Q: The target is a DUF3861 family protein from Hyphomicrobiales: MSKPVPDKAEVALEYPDKFYVGTFERSSRFEAHLEPSGLALTLERPGAEDVRKSIHLHLHYGLLAAILKEIATGVAALPGDDSLHRDQLREAVTALHDSLRTP
The starting binder is an antibody Fv, numbered sequentially along each chain: VH: QVQLLESGGGLVQPGRSLRLSCAASGFNLDYYAMHWVRQPPGKGLEWVSGSFLNGDFQVYADSVKGRFTISRDSAKNSLHLQMNSLRVEDTALYYCAKDANNYYDSDSSYLGFDIWGQGTMVTVSS VL: AIRMTQSPSSLSASVGDRVTITCRASQSIDDELNWYQQKPGKAPNLLIYAASSLQSGVPSRFSGSGSGTDFTLTISSLQPEDFATYYCQQDDGVPWTFGGGTKVEIK

The predicted pose of the binder on its target:
């Protein structure tokens, strides 16, 4: 089901007269699963109903694919001395690529 | 040695503009959420504006929204506050404050303002 | 915006006294509450973050407690250097807001 966030997400939301800024870090949880239309992604800061915060995104496959292409373009902009994060991304993308090859 | 040094305050008439600056030394300002907090003479603290998500997102208190603009200058390692259409109620000592949250540190979060400058005084009067 | 109500607005105390200051939020903010000390003519100084965590370099006579809407700053044995104004501040919801302050004066 949901898993602990391994590091951090920072989230900002703006609409006409409201703002939200917050972090979802190691005490937070995430869930990511595929459904027929795309990726369902959740971030949650646990707590009682009046303090719990959650983000729910449903990214249809066309948008998800477009985002992945933009990530590929952006990898060249990563600092050359950040091999740890490059390796983490490489391992994850390799796993995704291998899984997509399975009929 | 970590410090913040504000400048640019002064006496101005209502409707005029001022630009405040905050020079950071001992740390890279771009890594942290940064804030302006003001204090009218003899009164309490009021959060004015913040720069979040490594400078990608700025928020303002309702009392200054549309008139004030927070910005960063990475080359000078400085934070700025452009104050337009100044009002008498903007009279205050303006502090620059560093947030504990380092954008690149996955173990950090918004945990208060750990470094403050000495403030620069803005007086708006006829 | 989340309103922060501090009480008392001022108090008089003697060196060695136990001092308690309260802060109430208009809605639950979990533990997203910070405390600052400000001496006359000086910038504020962070004492407590996340309701109860002591900032580096702050004496252990300072402590914070509470969650949800009700929070307390306690000075277990007041020292001469503790005469100052204390502010609470929430960072759960933007705009971030401060309490009105509590001035601690020598009796």
């Amino acid at each position: 089901m949901s898993k602990p966030v391994p590091d951090k997400a920072e989230v900002a939301l703006e609409y006409p007269d409201k703002f939200y800024v917050g972090t979802f870090e190691r005490s937070s949880r995430f869930e990511a699963h595929l459904e027929p239309s795309g990726l369902a992604l959740t971030l949650e800061r646990p707590g009682a109903e009046d303090v719990r915060k959650s983000i729910h995104l449903h990214l249809h496959y066309g948008l998800l694919a477009a985002i992945l292409k933009e990530i590929a373009t952006g990898v060249a902009a990563l600092p050359g001395d950040d091999s740890l994060h490059r390796d983490q991304l490489r391992e994850a993308v390799t796993a995704l690529h291998d899984s997509l090859r399975t009929p | 040695q970590v410090q913040l040094l504000e400048s640019g305050g002064g006496l101005v008439q209502p409707g005029r503009s001022l630009r405040l600056s905050c020079a950071a030394s001992g740390f890279n300002l771009d890594y942290y959420a940064m804030h302006w907090v003001r204090q009218p003479p003899g009164k309490g603290l009021e959060w004015v504006s913040g720069s979040f998500l490594n400078g990608d997102f700025q928020v303002y208190a309702d009392s200054v929204k549309g008139r004030f603009t927070i910005s960063r200058d990475s080359a000078k390692n400085s934070l700025h506050l452009q104050m337009n259409s100044l009002r008498v109620e903007d009279t205050a000592l303006y502090y620059c404050a560093k947030d504990a949250n380092n954008y690149y540190d996955s173990d950090s979060s918004y945990l208060g303002f750990d470094i403050w400058g000495q403030g620069t005084m803005v007086t708006v009067s006829s | 915006a989340i309103r922060m109500t501090q009480s008392p607005s001022s108090l008089s105390a003697s060196v060695g006294d136990r001092v308690t200051i309260t802060c109430r939020a208009s809605q639950s903010i979990d533990d997203e509450l910070n405390w600052y000390q400000q001496k006359p003519g000086k910038a504020p100084n962070l004492l407590i973050y996340a309701a109860s965590s002591l900032q580096s370099g702050v004496p252990s006579r300072f402590s914070g407690s509470g969650s949800g809407t009700d929070f307390t700053l306690t000075i277990s044995s007041l020292q001469p250097e503790d005469f100052a104004t204390y502010y609470c501040q929430q960072d759960d919801g933007v705009p971030w807001t401060f309490g009105g302050g509590t001035k601690v004066e020598i009796k």
How does it sit on the target?

A: It has no reliably predicted position. All structures and binding effects here are computed, and none is an experimental finding.

Q: Does heavy-chain Ser109 to Thr, in CDR-H3, make a better or worse binder?

A: Worse, by prediction. Neither version docks convincingly, so contacts cannot explain why.

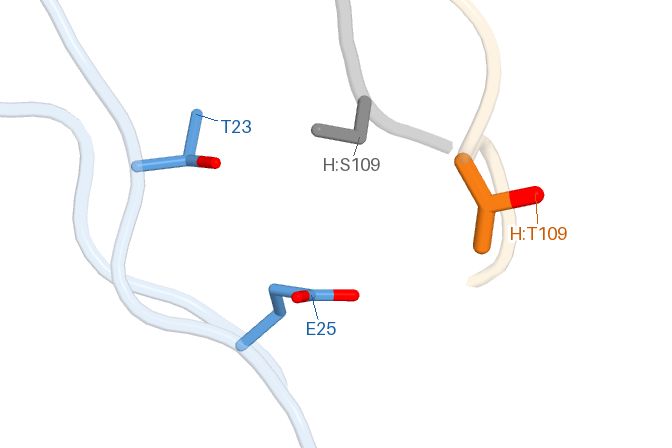
Heavy-chain Ser109 to Thr near target Thr23 and Glu25, with the old side chain gray, the new orange and target residues blue. The close-ups each come from a single predicted structure, whose polar contacts are dashed; the text goes by what most predictions agree on, which may be fewer bonds.

Q: Can its neighbor's substitution, heavy-chain Ser108 to Gly, out-bind the starting design?

A: No, it is predicted to fall short. The placement remains uncertain and the starting design stays.

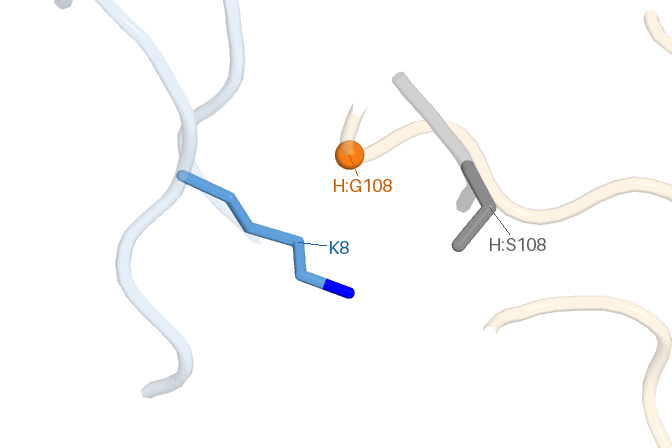
Heavy-chain Ser108 to Gly, with target Lys8.

Q: Would light-chain Gly93 to Asp, in CDR-L3, leave binding unaffected?

A: No, predicted binding rises, making this the best design so far. A defined pose appears, with Asp93 just grazing target Phe19. That contact explains little, though replacing glycine may steady the loop.

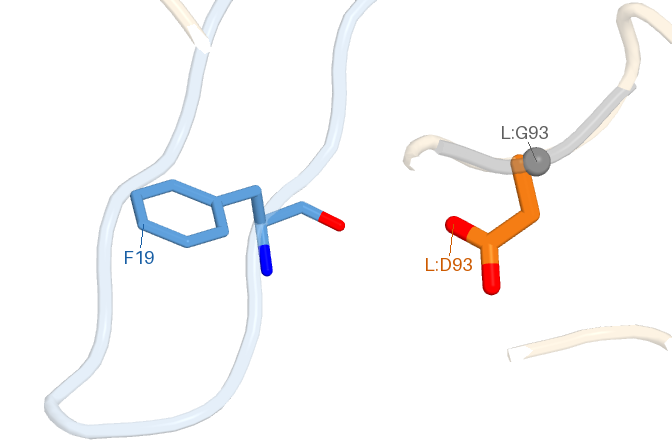
Light-chain Gly93 to Asp, with target Phe19.

Q: Heavy-chain Leu111, in CDR-H3, has no lasting target contact. How does Leu111 to Lys alter recognition?

A: Modelled recognition worsens, so the mutant is set aside. The pose becomes uncertain, with no specific lost contact to blame.

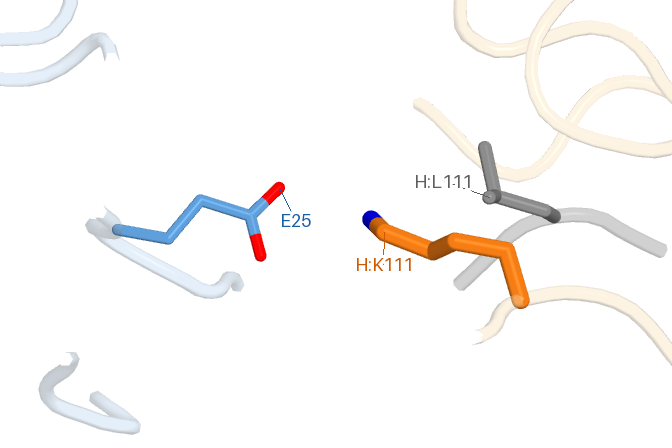
Heavy-chain Leu111 to Lys, with target Glu25.

Q: Heavy-chain Tyr110 hydrogen-bonds to target Glu10 and lies against target Val21, Gly22 and Thr23. Is Tyr110 to Glu better or worse?

A: Predicted binding is worse, and Tyr stays. The mutant has no dependable pose. Glutamate probably cannot cover that strand as a ring does, and it brings negative charge near target Glu10.

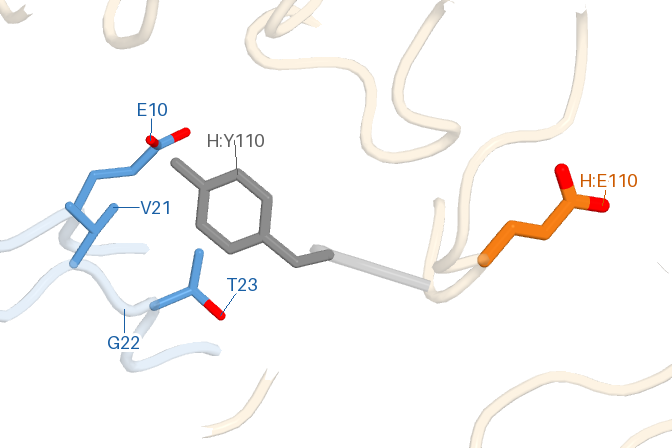
Heavy-chain Tyr110 to Glu, laid onto the earlier pose, with target Glu10, Val21, Gly22 and Thr23.

Q: Heavy-chain Val59, in CDR-H2, rests on target Phe19, and light-chain Asp92, in CDR-L3, forms a salt bridge with target Lys53. Can Val59 to Lys with Asp92 to Glu out-bind the best design so far?

A: Yes, by prediction, and both carry forward. Lys59 keeps the Phe19 contact and adds a salt bridge to target Glu14. The longer Glu92 bridges target Lys18 and Lys53 and leans on target Tyr20.

The pose also shifts. Heavy-chain Phe52 meets target Phe19, and heavy-chain Ser109 reaches target Thr23 and Glu25. Heavy-chain Phe57 and Tyr110 leave target Val21, and Tyr110 loses its bond to target Glu10. Added charge pairing plausibly helps, but this mutant cannot apportion the credit.

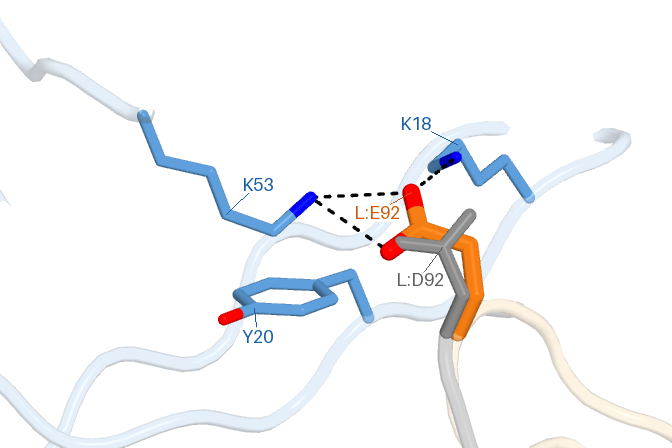
Light-chain Asp92 to Glu, the old binder laid onto the new pose, with target Lys18, Tyr20 and Lys53.

Q: Heavy-chain Leu111 now brushes target Val21. In this background, would Leu111 to Lys leave binding unaffected?

A: No, predicted binding rises, and Lys111 is kept. It has no persistent target contact, and heavy-chain Leu53 comes off target Glu10, so contacts do not explain the gain. Since the same substitution hurt earlier, its effect apparently depends on the surrounding residues or the pose.

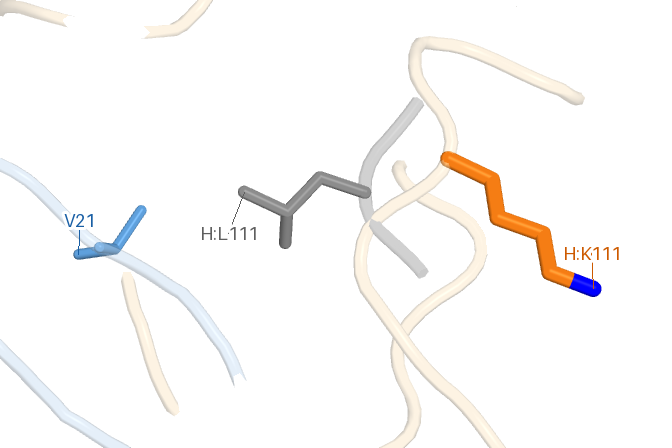
Heavy-chain Leu111 to Lys, with target Val21.

Q: Heavy-chain Asn101, in CDR-H3, hydrogen-bonds to target Lys8 and Glu10. How does Asn101 to Thr alter recognition?

A: It worsens in the prediction, so Asn stays. Threonine only skims target Thr23, and heavy-chain Ser108 loses its backbone bond to target Lys8. Asparagine's amide can donate and accept hydrogen bonds, and the shorter threonine probably cannot reach both partners.

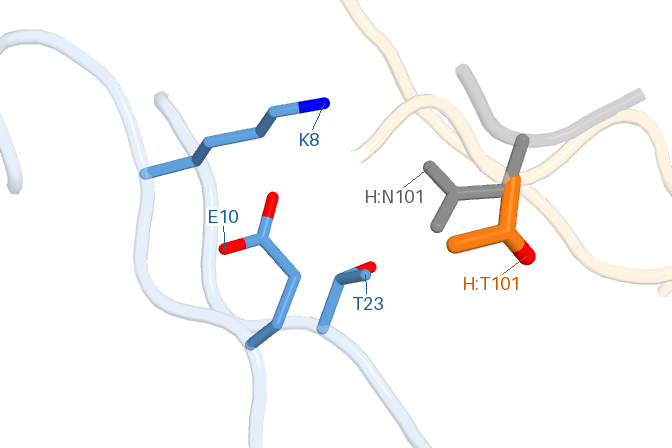
Heavy-chain Asn101 to Thr, with target Lys8, Glu10 and Thr23.

Q: Heavy-chain Asn102 bonds to target Lys8 through its backbone. Is Asn102 to Leu better or worse?

A: Far worse, as modelled, and it is dropped. No reliable pose remains. Leucine has the same backbone groups, so asparagine may be supporting the loop shape that presents them.

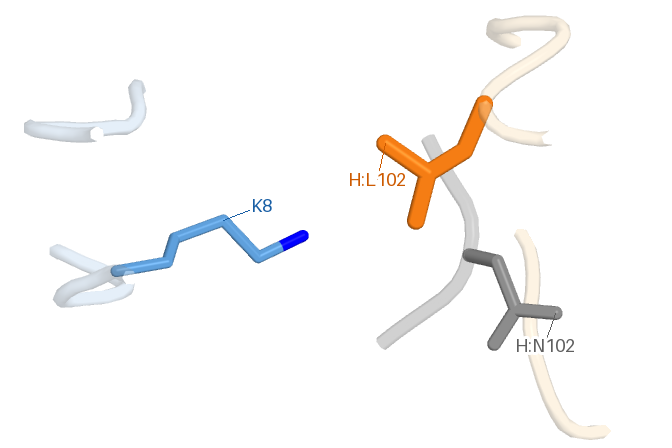
Heavy-chain Asn102 to Leu, laid onto the earlier pose, with target Lys8.

Q: Heavy-chain Asp105 also makes a backbone bond to target Lys8. Can Asp105 to Glu out-bind the best design so far?

A: No, its predicted binding falls short. That bond survives, but heavy-chain Asp107 loses its salt bridge to target Arg26. The extra length may disturb the loop despite the unchanged charge.

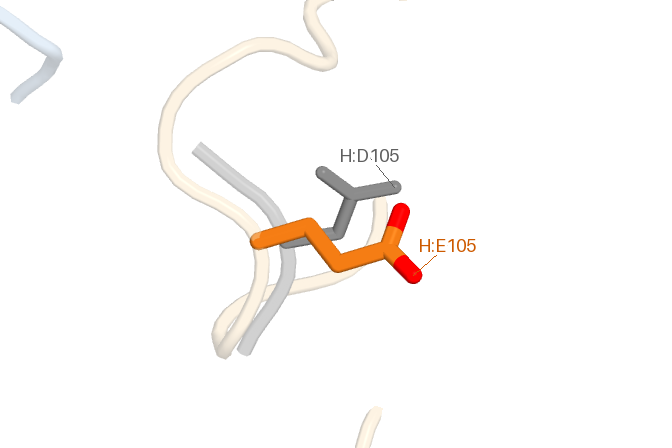
Close-up of heavy-chain Asp105 to Glu.

Q: Light-chain Glu32, in CDR-L1, forms a salt bridge with target Arg45, hydrogen-bonds to target Tyr20, and presses against Tyr20 and target Lys53. Would Glu32 to Tyr leave binding unaffected?

A: No, predicted binding drops sharply, and Glu stays. The mutant finds no settled placement. A bulky neutral ring cannot replace the salt bridge and may crowd this basic patch.

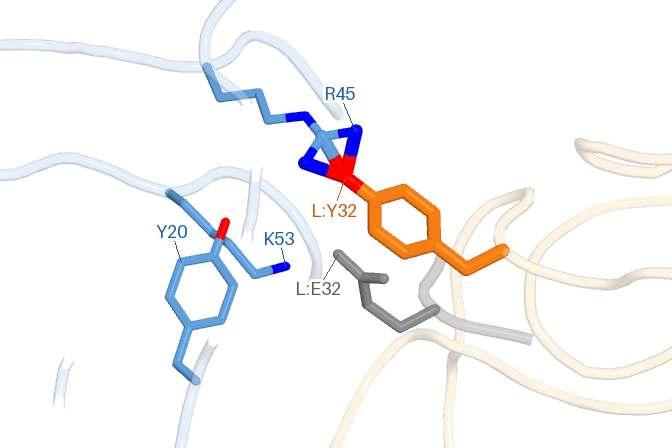
Light-chain Glu32 to Tyr, with target Tyr20, Arg45 and Lys53.

Q: Heavy-chain Lys59 pairs with target Glu14 and rests on target Phe19. How does reverting Lys59 to Val alter recognition?

A: Computed recognition becomes far worse and the pose is no longer reliable, so Lys stays. This isolates Lys59 as important in the current design, probably because it supplies both a chain for packing and a charge for Glu14. The separate contribution of light-chain Glu92 remains unknown.

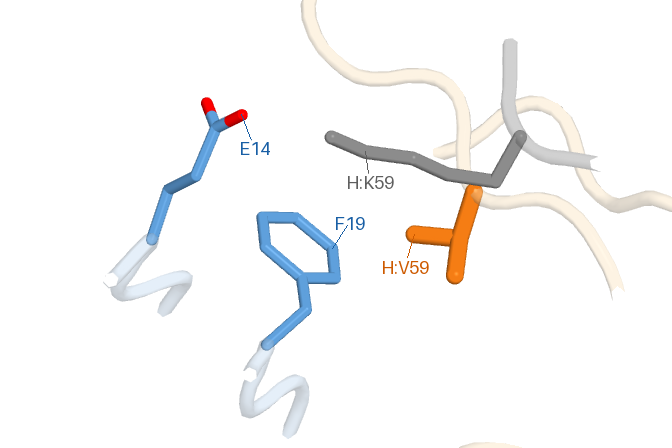
Heavy-chain Lys59 to Val, with target Glu14 and Phe19.

Q: Light-chain Asp30, in CDR-L1, touches target Val51 and forms a salt bridge with target Lys53. Is Asp30 to Asn better or worse?

A: Neither; predicted binding is comparable, and the best design so far stands. Asn30 contacts both residues and hydrogen-bonds to Lys53 and the backbone of target Asp50. Heavy-chain Ser106 also gains a bond to target Arg26. The negative charge seems dispensable.

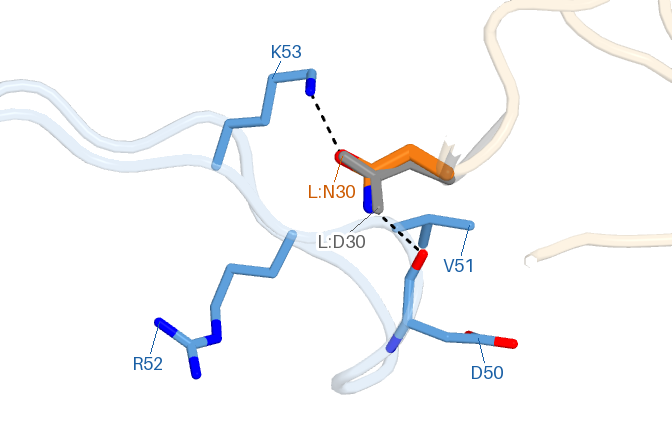
Light-chain Asp30 to Asn, with target Asp50, Val51, Arg52 and Lys53.

Q: Can light-chain Asp30 to Ala, at that same contact with target Val51 and Lys53, out-bind the best design so far?

A: Yes, it is predicted to, and Ala30 carries forward. It keeps only the Val51 contact. Since asparagine merely ties, removing the charge seems insufficient. A small nonpolar group may suit Val51 better, while polar groups barely repay the cost of shedding water.

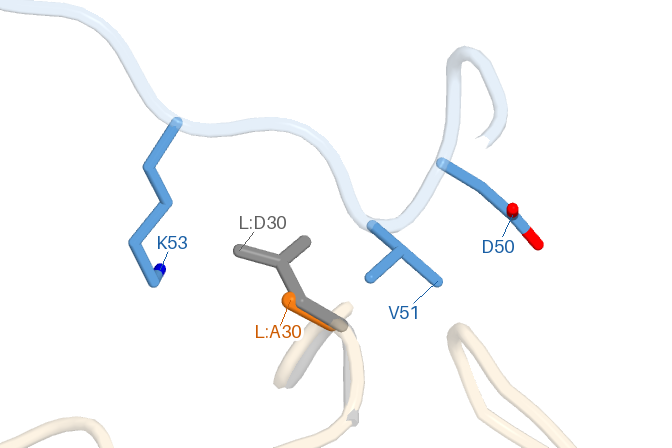
Light-chain Asp30 to Ala, with target Asp50, Val51 and Lys53.

Q: Heavy-chain Leu53, in CDR-H2, lightly touches target Glu10 and Ala12. Would Leu53 to Gly leave binding unaffected?

A: Yes, essentially, by prediction, and Leu is retained. Glycine makes no lasting contact, suggesting that those light touches contribute little.

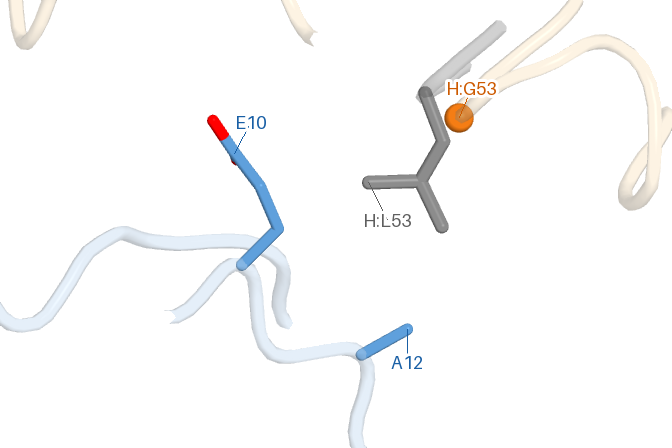
Heavy-chain Leu53 to Gly, with target Glu10 and Ala12.

Q: Heavy-chain Ser106 lies against target Asp7, and heavy-chain Ser108 bonds to target Lys8 through backbone and side chain. How does Ser106 to Asp with Ser108 to Gly alter recognition?

A: It is predicted to be far worse, and neither is kept. Both positions lose steady contact, heavy-chain Asn101 and Asn102 release target Lys8, and Asn101 releases target Glu10. Heavy-chain Tyr31 gains a backbone bond to Lys8, and heavy-chain Leu53 settles on target Glu10 and Ala12, evidently without compensating. Repulsion from target Asp7 or a looser loop could be responsible. Gly108 also hurt the starting design, but the two effects cannot be separated here.

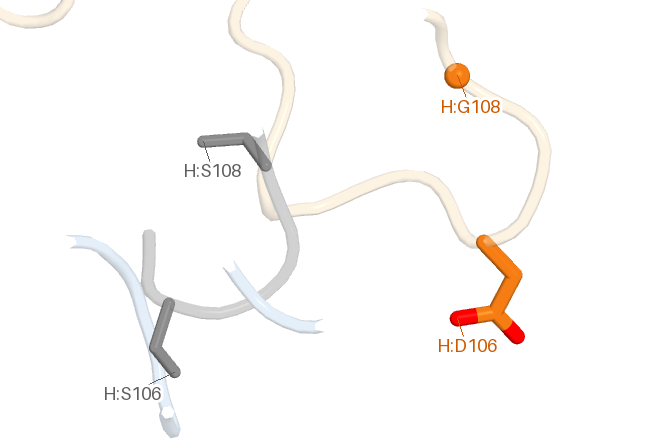
Heavy-chain Ser106 to Asp and Ser108 to Gly, with the old binder laid onto the new pose.

Q: Which design is best overall?

A: The one combining heavy-chain Val59 to Lys and Leu111 to Lys with light-chain Asp30 to Ala, Asp92 to Glu and Gly93 to Asp. It is predicted to bind far better than the start, with a confidently modelled interface.
Its sequence is: VH: QVQLLESGGGLVQPGRSLRLSCAASGFNLDYYAMHWVRQPPGKGLEWVSGSFLNGDFQKYADSVKGRFTISRDSAKNSLHLQMNSLRVEDTALYYCAKDANNYYDSDSSYKGFDIWGQGTMVTVSS VL: AIRMTQSPSSLSASVGDRVTITCRASQSIADELNWYQQKPGKAPNLLIYAASSLQSGVPSRFSGSGSGTDFTLTISSLQPEDFATYYCQQDEDVPWTFGGGTKVEIK

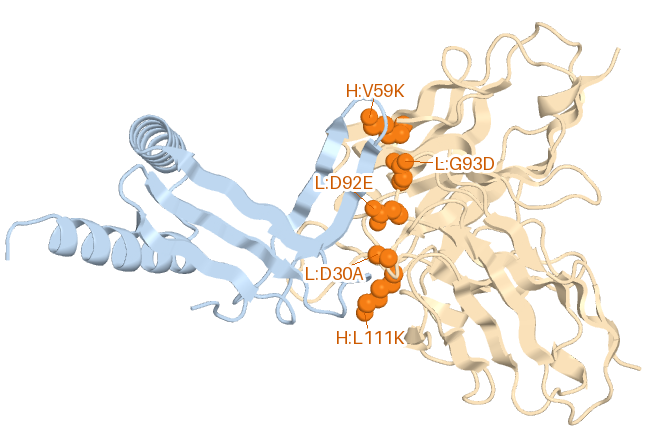
The whole final complex, target pale blue and binder pale orange, with side chains that differ from the start as orange spheres.

Q: What does this target want from a binder?

A: The predictions favor aromatic cover for its strands, surrounded by matched charges. Heavy-chain Phe52, Phe57 and Tyr110 cover the surface around target Phe19 and Val21, while light-chain Asp93 and Val94 hydrogen-bond to the Phe19 backbone. Target Glu14 wants a long positive side chain, heavy-chain Lys59. Target Lys18, Arg45 and Lys53 suit the acidic light-chain Glu32 and Glu92, and target Arg26 pairs with heavy-chain Asp107.

Target Lys8 and Glu10 favor a hydrogen-bonding CDR-H3, with heavy-chain Asn101, Asn102, Asp105 and Ser108 intact. Beside target Val51, small nonpolar light-chain Ala30 is preferred. Heavy-chain Lys111 helps only in the later background, for unclear reasons.

The predictions argue against swapping the CDR-H3 asparagines for threonine or leucine, lengthening heavy-chain Asp105, or putting glycine at heavy-chain position 108. They also disfavor an acid in place of heavy-chain Tyr110, a ring in place of light-chain Glu32, and losing the lysine opposite target Glu14.